# Changing a minibinder for a Solitalea canadensis DUF3888 protein

The target is a DUF3888 domain-containing protein from Solitalea canadensis.

Target sequence: MKSRKYGFILVVILIFCLNYKDCFSQTMDSVRVYAVHMNILYRWSLTKALIPGAVEPIVLTDSNRLNKLYSSIIDSVRTGKGKKIKSNYPFDLRLYFEFFENGMVTKEIGFTAQNEMFVNRCLYPYDKQKLKCLDEYIPDLTVTLGVK

Starting binder sequence: QVEVIDDPEEVFRVLRAAAERLAEAAARDADAAAEVVRVRVSEETLARVFRLVDERGLDLDGRVIPDDDDDDDDDGYITIQFELRPSAGRLPAQ

Modelled complex:
Amino acid sequence: MKSRKYGFILVVILIFCLNYKDCFSQTMDSVRVYAVHMNILYRWSLTKALIPGAVEPIVLTDSNRLNKLYSSIIDSVRTGKGKKIKSNYPFDLRLYFEFFENGMVTKEIGFTAQNEMFVNRCLYPYDKQKLKCLDEYIPDLTVTLGVK
Amino acid sequence: QVEVIDDPEEVFRVLRAAAERLAEAAARDADAAAEVVRVRVSEETLARVFRLVDERGLDLDGRVIPDDDDDDDDDGYITIQFELRPSAGRLPAQ
């Protein structure tokens, strides 16, 4: 009785979901990476606005590798559930990632001098030893960070 | 309550005034205490203050301070504590 209607509706929903996924699943086109030694003491806290003055960014543009880089951080370095933070959370950064899509930052990941990790506006526990997996994408990253 | 001063020139004027107070105190007393200034600023203003301090030559440290956990207001400003140290225990800049 209503199977033709449901079949059409299902097909329309599926087409929309496929197109919707494509519209919102754009690949990252670049990342900027700011990295300094995790244990360096600075006279000024390295907030998001100040860390670009402390070190030149490493820029990566191979989009296939950028998705793998992001996934490695999210799935391997991060070890637990997140906690939301206020927009005015006080960061003192040592490793900072800005992921770009269409010329705009859409994802941020940071690591602080207090051994905190954030992804966008959530703090996460992380395994510092797992940062070694990122050396595949950013040569000598853990040497720069002073992570053994 | 820490004052919001989201204007880099006004923050710099406050810091310079603190540096002048410190210099006057240090001239009278070799054991003068450091001057500490707390302000609330945006990230953008902080970057501009950093450039002004560097360009105009104030000797100070700046550290972010966590907000009180009971403060539910999220106004988008961060608290920065500046510390201006007496130069009596340091050599002049080379």
């Amino acid at each position: 009785m209503k199977s033709r209607k449901y079949g059409f509706i299902l097909v329309v929903i599926l087409i929309f979901c496929l197109n919707y996924k494509d519209c919102f699943s754009q690949t990252m086109d670049s990342v900027r990476v700011y990295a300094v030694h995790m244990n360096i003491l600075y006279r000024w806290s390295l907030t998001k606005a100040l860390i670009p003055g402390a070190v030149e960014p490493i820029v990566l543009t191979d989009s296939n590798r950028l998705n793998k880089l992001y996934s490695s951080i999210i799935d391997s370095v991060r070890t637990g559930k997140g906690k939301k933070i206020k927009s005015n959370y006080p960061f003192d950064l040592r490793l900072y990632f800005e992921f770009f899509e269409n010329g705009m930052v859409t994802k941020e990941i940071g690591f602080t001098a207090q051994n905190e990790m954030f992804v966008n506006r959530c703090l996460y526990p992380y395994d510092k030893q797992k940062l070694k997996c990122l050396d595949e994408y950013i040569p000598d990253l853990t040497v720069t960070l002073g992570v053994k | 309550q820490v004052e919001v001063i989201d204007d880099p020139e006004e923050v710099f004027r406050v810091l310079r005034a603190a540096a002048e107070r410190l210099a006057e105190a240090a001239a009278r007393d070799a054991d003068a205490a450091a001057e500490v200034v707390r302000v609330r600023v945006s990230e953008e203003t902080l970057a501009r203050v950093f450039r002004l301090v560097d360009e105009r030559g104030l000797d100070l440290d700046g550290r972010v301070i966590p907000d009180d956990d009971d403060d539910d207001d999220d106004d988008g400003y961060i608290t920065i504590q500046f510390e201006l140290r007496p130069s009596a225990g340091r050599l002049p800049a080379q």

All structures here are computed, so every effect on binding is a prediction rather than a measurement.

## Step 1: Asp61Glu + Tyr77Lys

Does Asp61Glu + Tyr77Lys disrupt the starting binder's association with the target?

Result: Yes, predicted association is severely disrupted.

In the starting design, our baseline, binder Asp61 sits on the second strand and forms a salt bridge with target Arg43, while loop residue Tyr77 hydrogen-bonds through its backbone to target Asn88. The variant cannot be placed reliably on the target. Glutamate keeps the charge but adds length, and lysine replaces a ring with a positive charge; either could be responsible.

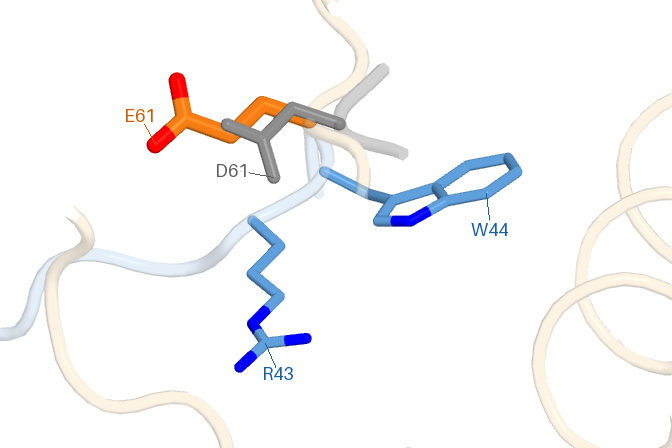
Asp61Glu near target Arg43 and Trp44, with the old side chain gray, the new one orange and target residues blue. In every panel, a dashed line is a polar contact in that particular model; the text counts only contacts that most of the models share.

## Step 2: Arg63Ile + Gly76His

What is the expected affinity change for the Arg63Ile + Gly76His variant?

Result: A large decrease.

Binder Arg63, on the second strand, only grazes target Ser45, and loop residue Gly76 only grazes target Ser87 and Asn88. Yet the variant has no dependable bound arrangement, a loss that such faint contacts do not explain.

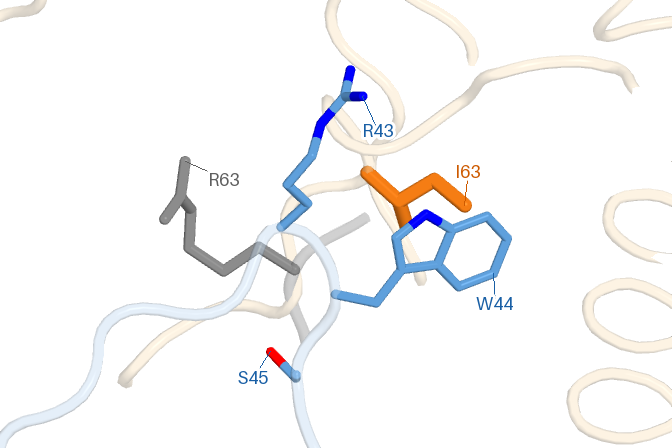
Arg63Ile laid onto the earlier design's pose, beside target Arg43, Trp44 and Ser45.

## Step 3: Gly62Ala

True or false: the Gly62Ala variant would outperform the baseline in binding the target.

Result: False, it is predicted to underperform badly.

Binder Gly62 pairs its backbone with those of target Arg43 and Ser45 through hydrogen bonds. With just a methyl group added, no convincing complex emerges. Glycine's conformational freedom may suit this pairing, though the cause remains uncertain.

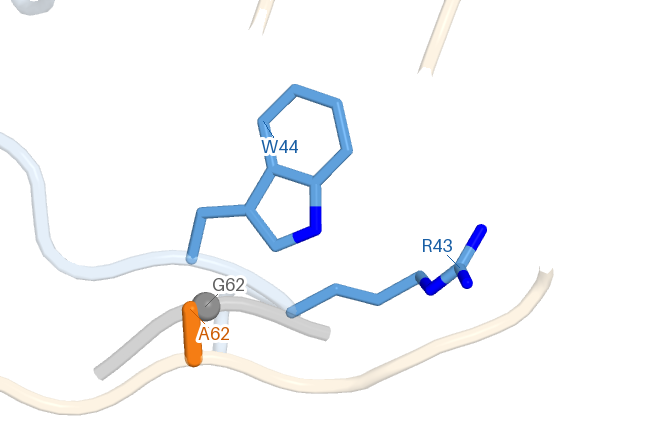
Gly62Ala beside target Arg43 and Trp44.

## Step 4: Arg85Glu

Tighter or looser binding after Arg85Glu?

Result: Looser, by prediction.

Neither arginine nor glutamate at this binder loop position keeps a lasting contact with the target. An acid might seem attractive near target Arg43, but no salt bridge appears. Elsewhere, binder Leu46 loses its packing against target Thr47, so the effect may be indirect.

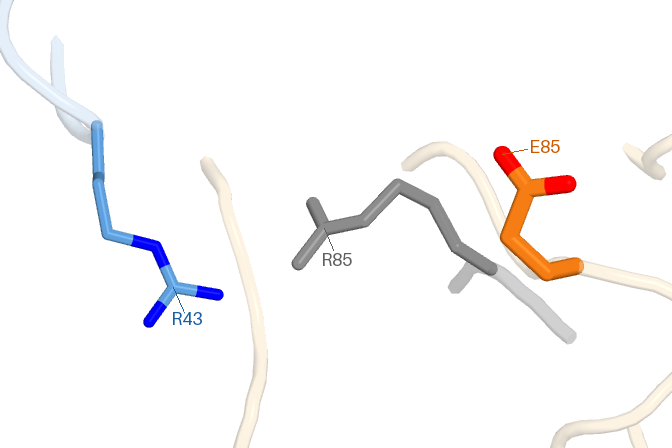
Arg85Glu with target Arg43.

## Step 5: Asp74Thr + Ile78Asn

Is Asp74Thr + Ile78Asn harmful or helpful?

Result: Very harmful to predicted binding, apparently.

Binder Asp74, in an acidic loop, lies against target Lys86, hydrogen-bonds to Ser87 and forms a salt bridge with Arg121. Binder Ile78, on the third strand, rests on target Asn88. The variant finds no trustworthy position on the target. Losing the charge, the nonpolar packing or both could account for that.

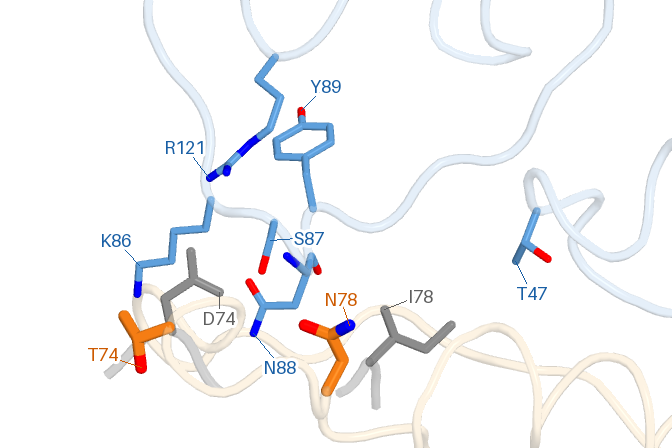
Asp74Thr + Ile78Asn laid onto the earlier design's pose, near target Lys86, Ser87, Asn88 and Arg121.

## Step 6: Leu60Val + Tyr77Phe

Does Leu60Val + Tyr77Phe leave the binder's affinity where it is?

Result: No, predicted affinity actually increases.

Both binder loop positions keep their backbone hydrogen bonds, 60 to target Trp44 and 77 to target Asn88. The shorter valine gives up leucine's packing against Trp44, and phenylalanine drops a hydroxyl. The contacts do not explain the gain or tell us which change matters. Both enter the baseline.

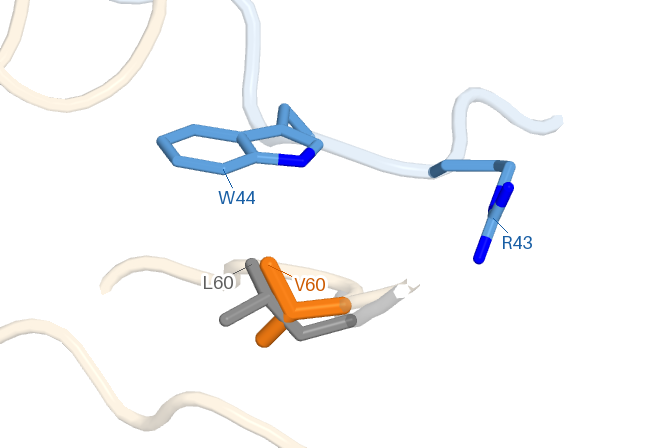
Leu60Val beside target Arg43 and Trp44.

## Step 7: Val53Ser + Val64Gln

Does Val53Ser + Val64Gln disrupt the binder's association with the target?

Result: Yes, modelled association suffers greatly.

On the binder's second helix, Val53 presses against target Trp44, which serine hardly reaches. On the second strand, Gln64 keeps valine's backbone bond to target Ser45 and contact with Pro90, stops packing against Ser45, and adds hydrogen bonds to the target backbone at Asn88, Tyr89 and Phe91. Binder Phe77 loses its bond to Asn88. The new bonds seemingly cannot repay the losses, perhaps because polar groups must shed water to form them.

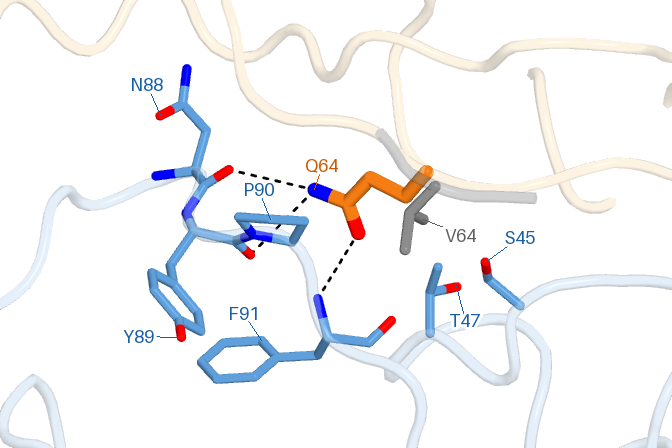
Val64Gln among target Ser45, Asn88, Tyr89, Pro90 and Phe91.

## Step 8: Asp68Thr

What affinity change should we expect from Asp68Thr?

Result: None to speak of is predicted.

This binder loop position makes no persistent target contact before or after, so its charge appears dispensable. The baseline keeps Asp68.

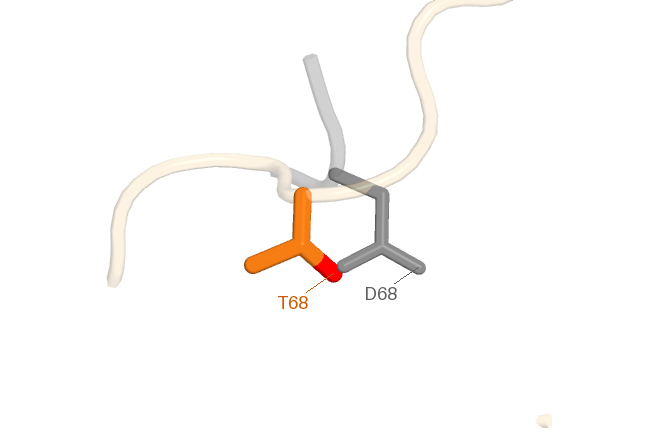
Asp68Thr, with no target residue close enough to draw.

## Step 9: Glu43Asp

True or false: the Glu43Asp variant would bind the target better than the baseline.

Result: True, it is predicted to bind better.

Binder Glu43, on the second helix, hydrogen-bonds to target Thr47 and the Ala49 backbone, and nestles against Ala49. Aspartate keeps all this and adds a bond to the target's Lys48 backbone. The shorter side chain may seat its carboxylate better against this loop's backbone NH groups. Binder Ala47 also gains contact with target Ala49, and binder Asp74 regains its salt bridge with target Arg121. Asp43 joins the baseline.

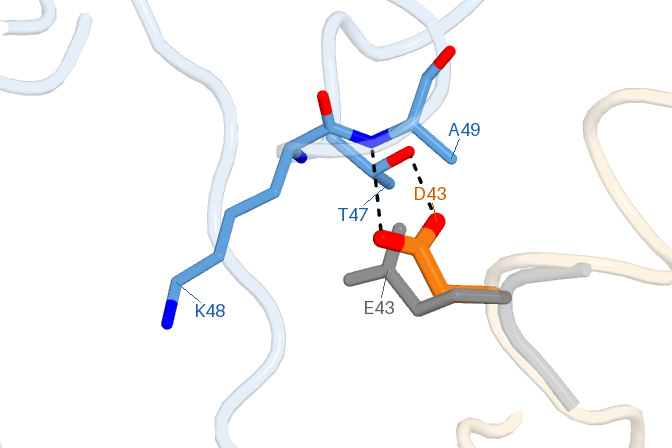
Glu43Asp beside target Thr47, Lys48 and Ala49.

## Step 10: Asp73Asn + Asp75Asn

Tighter or looser binding after Asp73Asn + Asp75Asn?

Result: Neither, really, in the prediction.

Both changes neutralize charges in the binder's acidic loop. Position 73 goes from brushing target Lys86 and Asn88 to brushing only Asn88, and position 75 loses a hydrogen bond to Asn88. A new bond from the backbone of binder Asp71 to target Lys86 may compensate. Neither change is kept.

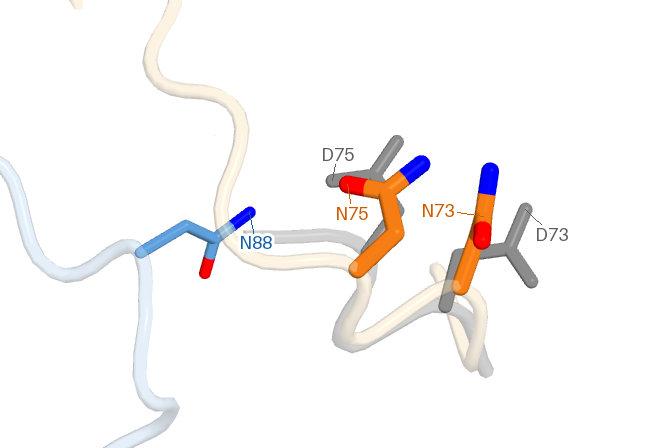
Asp73Asn + Asp75Asn near target Asn88.

## Step 11: Asp67Asn + Ile78Phe

Is Asp67Asn + Ile78Phe harmful or helpful?

Result: Strongly harmful to computed binding.

In this baseline, binder loop residue Asp67 forms a salt bridge with target Lys86; neutral asparagine merely skims target Asn88. Binder Phe78 rests on Asn88 as isoleucine does, while binder Asp43 loses its bond to the target's Lys48 backbone. The missing charge or the bulkier ring might shift the fit, but this step cannot separate them.

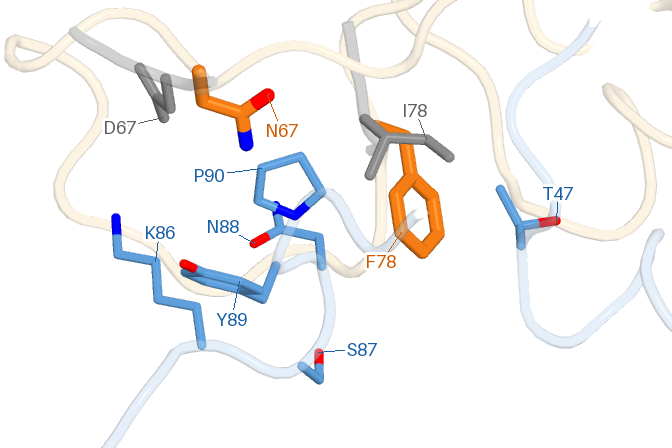
Asp67Asn + Ile78Phe near target Lys86, Asn88 and Pro90.

## Step 12: Phe50His + Val64Ala

Does Phe50His + Val64Ala leave affinity unchanged?

Result: No, modelled affinity rises.

On the binder's second helix, His50 lies against target Trp44 and Leu50 just as phenylalanine does, offering a smaller, more polar ring. Binder Ala64 gives up packing against target Ser45 but keeps its backbone bond there and its contact with Pro90. Binder Asp71 gains a backbone bond to target Lys86. Smaller side chains may let the partners settle together, though neither change earns the credit alone. Both are carried forward.

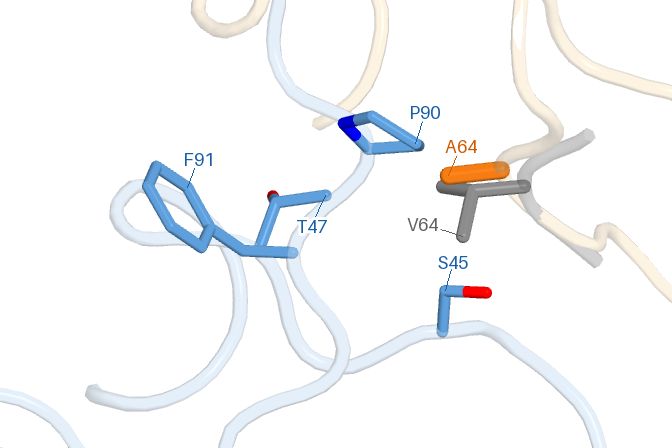
Val64Ala near target Ser45, Thr47, Pro90 and Phe91.

## Step 13: Asp43Glu + Asp67Asn

Does Asp43Glu + Asp67Asn disrupt association with the target?

Result: No, predicted association is essentially unaffected.

Binder Glu43 now keeps aspartate's hydrogen bonds, including that to the target's Lys48 backbone, and also leans on Lys48. Those bonds may matter more than side-chain length. Binder Asn67 loses the bond Asp67 makes here to target Asn88. Binder Gly76 gains a backbone bond to target Ser87, while binder Ala47 loses its packing against Ala49 and binder Phe77 its bond to Asn88.

Tolerance of Asp67Asn casts suspicion on Ile78Phe in step 11, although the backgrounds differ. The baseline stands.

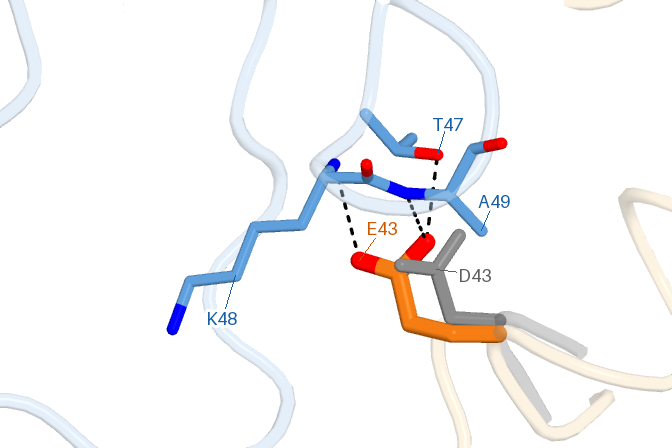
Asp43Glu beside target Thr47, Lys48 and Ala49.

## Step 14: Asp43Met

What is the expected affinity change for the Asp43Met variant?

Result: A decrease.

Methionine touches target Thr47 and Ala49 but makes none of aspartate's hydrogen bonds, and binder Ala47 loses contact with Ala49. This single change suggests that nonpolar packing cannot replace a good hydrogen-bond acceptor here.

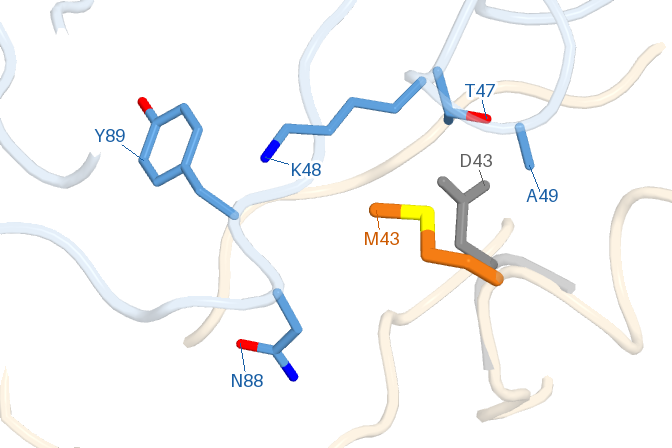
Asp43Met near target Thr47, Lys48 and Ala49.

## Step 15: Gly62Leu + Asp72Gln

True or false: Gly62Leu + Asp72Gln would outperform the baseline in binding.

Result: False, it is expected to underperform.

Binder Leu62 keeps glycine's backbone pairing and adds contact with target Trp44, while binder Arg63 gains a bond to the target's Arg43 backbone. Binder loop position 72 only grazes target Lys86 either way. The binder's helix, however, loses the contacts of Asp43, Leu46 and Ala47 with target Lys48, Trp44 and Ala49, respectively. Leucine may nudge the helix aside, though its effect is not isolated. Since leucine can be accommodated here, size alone is unlikely to explain step 3.

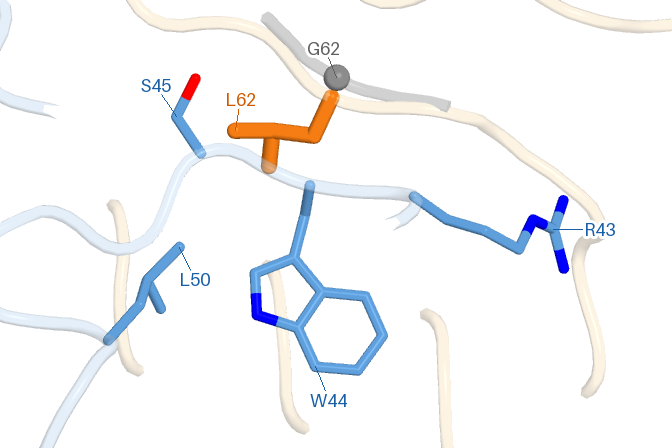
Gly62Leu among target Arg43, Trp44, Ser45 and Leu50.

## Step 16: His50Arg + Ile78Val

Tighter or looser binding after His50Arg + Ile78Val?

Result: Neither, as modelled.

Binder Arg50 preserves histidine's packing against target Trp44 and Leu50, plausibly through its long chain and flat guanidinium group. At binder position 78, valine trades contact with target Asn88 for Pro90. The pair is tolerated but not adopted.

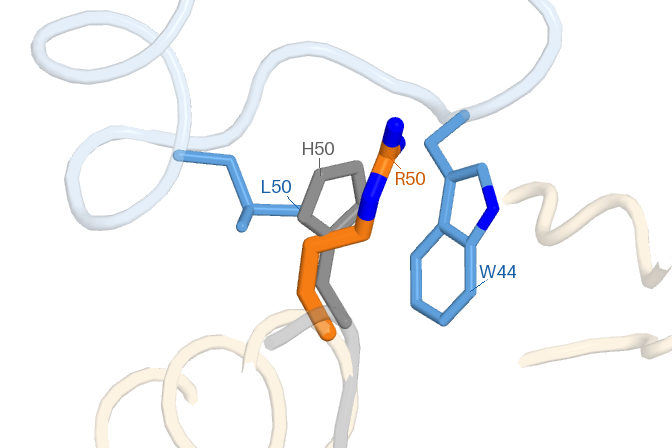
His50Arg beside target Trp44 and Leu50.

## Step 17: Asp61Glu + Phe82Arg

Is Asp61Glu + Phe82Arg harmful or helpful?

Result: Very harmful, the prediction suggests.

Binder Asp61 forms a salt bridge with target Arg43, and binder Phe82, on the third strand, sits against target Trp44. The variant yields no reliable complex. Arginine could be unwelcome in place of a hydrophobic ring, but Asp61Glu also features in the large loss of step 1. Neither is tested alone.

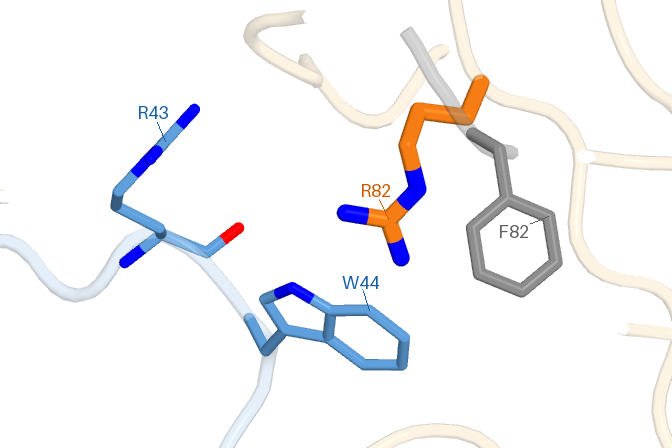
Phe82Arg laid onto the earlier design's pose, near target Arg43 and Trp44.

## What this target wants from a binder

The best design is the baseline from step 12, carrying Glu43Asp + Phe50His + Leu60Val + Val64Ala + Tyr77Phe. It is predicted to bind far better than the start, with a confidently modelled interface.

Final binder sequence: QVEVIDDPEEVFRVLRAAAERLAEAAARDADAAAEVVRVRVSDETLARVHRLVDERGLDVDGRAIPDDDDDDDDDGFITIQFELRPSAGRLPAQ

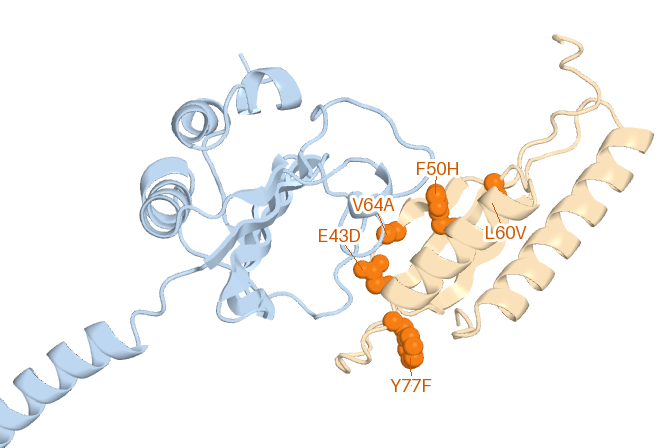
The final complex, with the target pale blue, the binder pale orange and side chains that differ from the start as orange spheres.

Along the target loop from Arg43 to Leu50, the predictions favor backbone hydrogen bonds from binder positions 60, 62 and 64, with glycine at 62. Valine at 60 and alanine at 64 are each favored as part of a pair. Binder Asp59 and Asp61 complement target Arg43, while binder Leu46, His50, Val53 and Phe82 surround target Trp44 with mostly nonpolar packing; position 50 accepts polar side chains that preserve it. Binder position 43 does best with a carboxylate, preferably aspartate, bonding to target Thr47 and the Lys48 and Ala49 backbone.

Along the target loop from Lys86 to Phe91, the favored design places compact nonpolar binder residues Ala64 and Pro66 against Pro90, and Ile78 against Asn88. Binder Asp67, Asp74 and the backbones of Asp71 and Phe77 supply hydrogen bonds, with Asp74 also pairing with target Arg121. The binder's charges at 68, 73 and 75 appear optional.

The predictions argue against replacing binder Gly62, putting methionine at 43 or reversing the charge at 85. On evidence from paired changes only, they also discourage lengthening Asp61, neutralizing Asp74, combining Arg63Ile with Gly76His, placing polar side chains at 53, 64, 78 or 82, and putting a bulky ring at 78.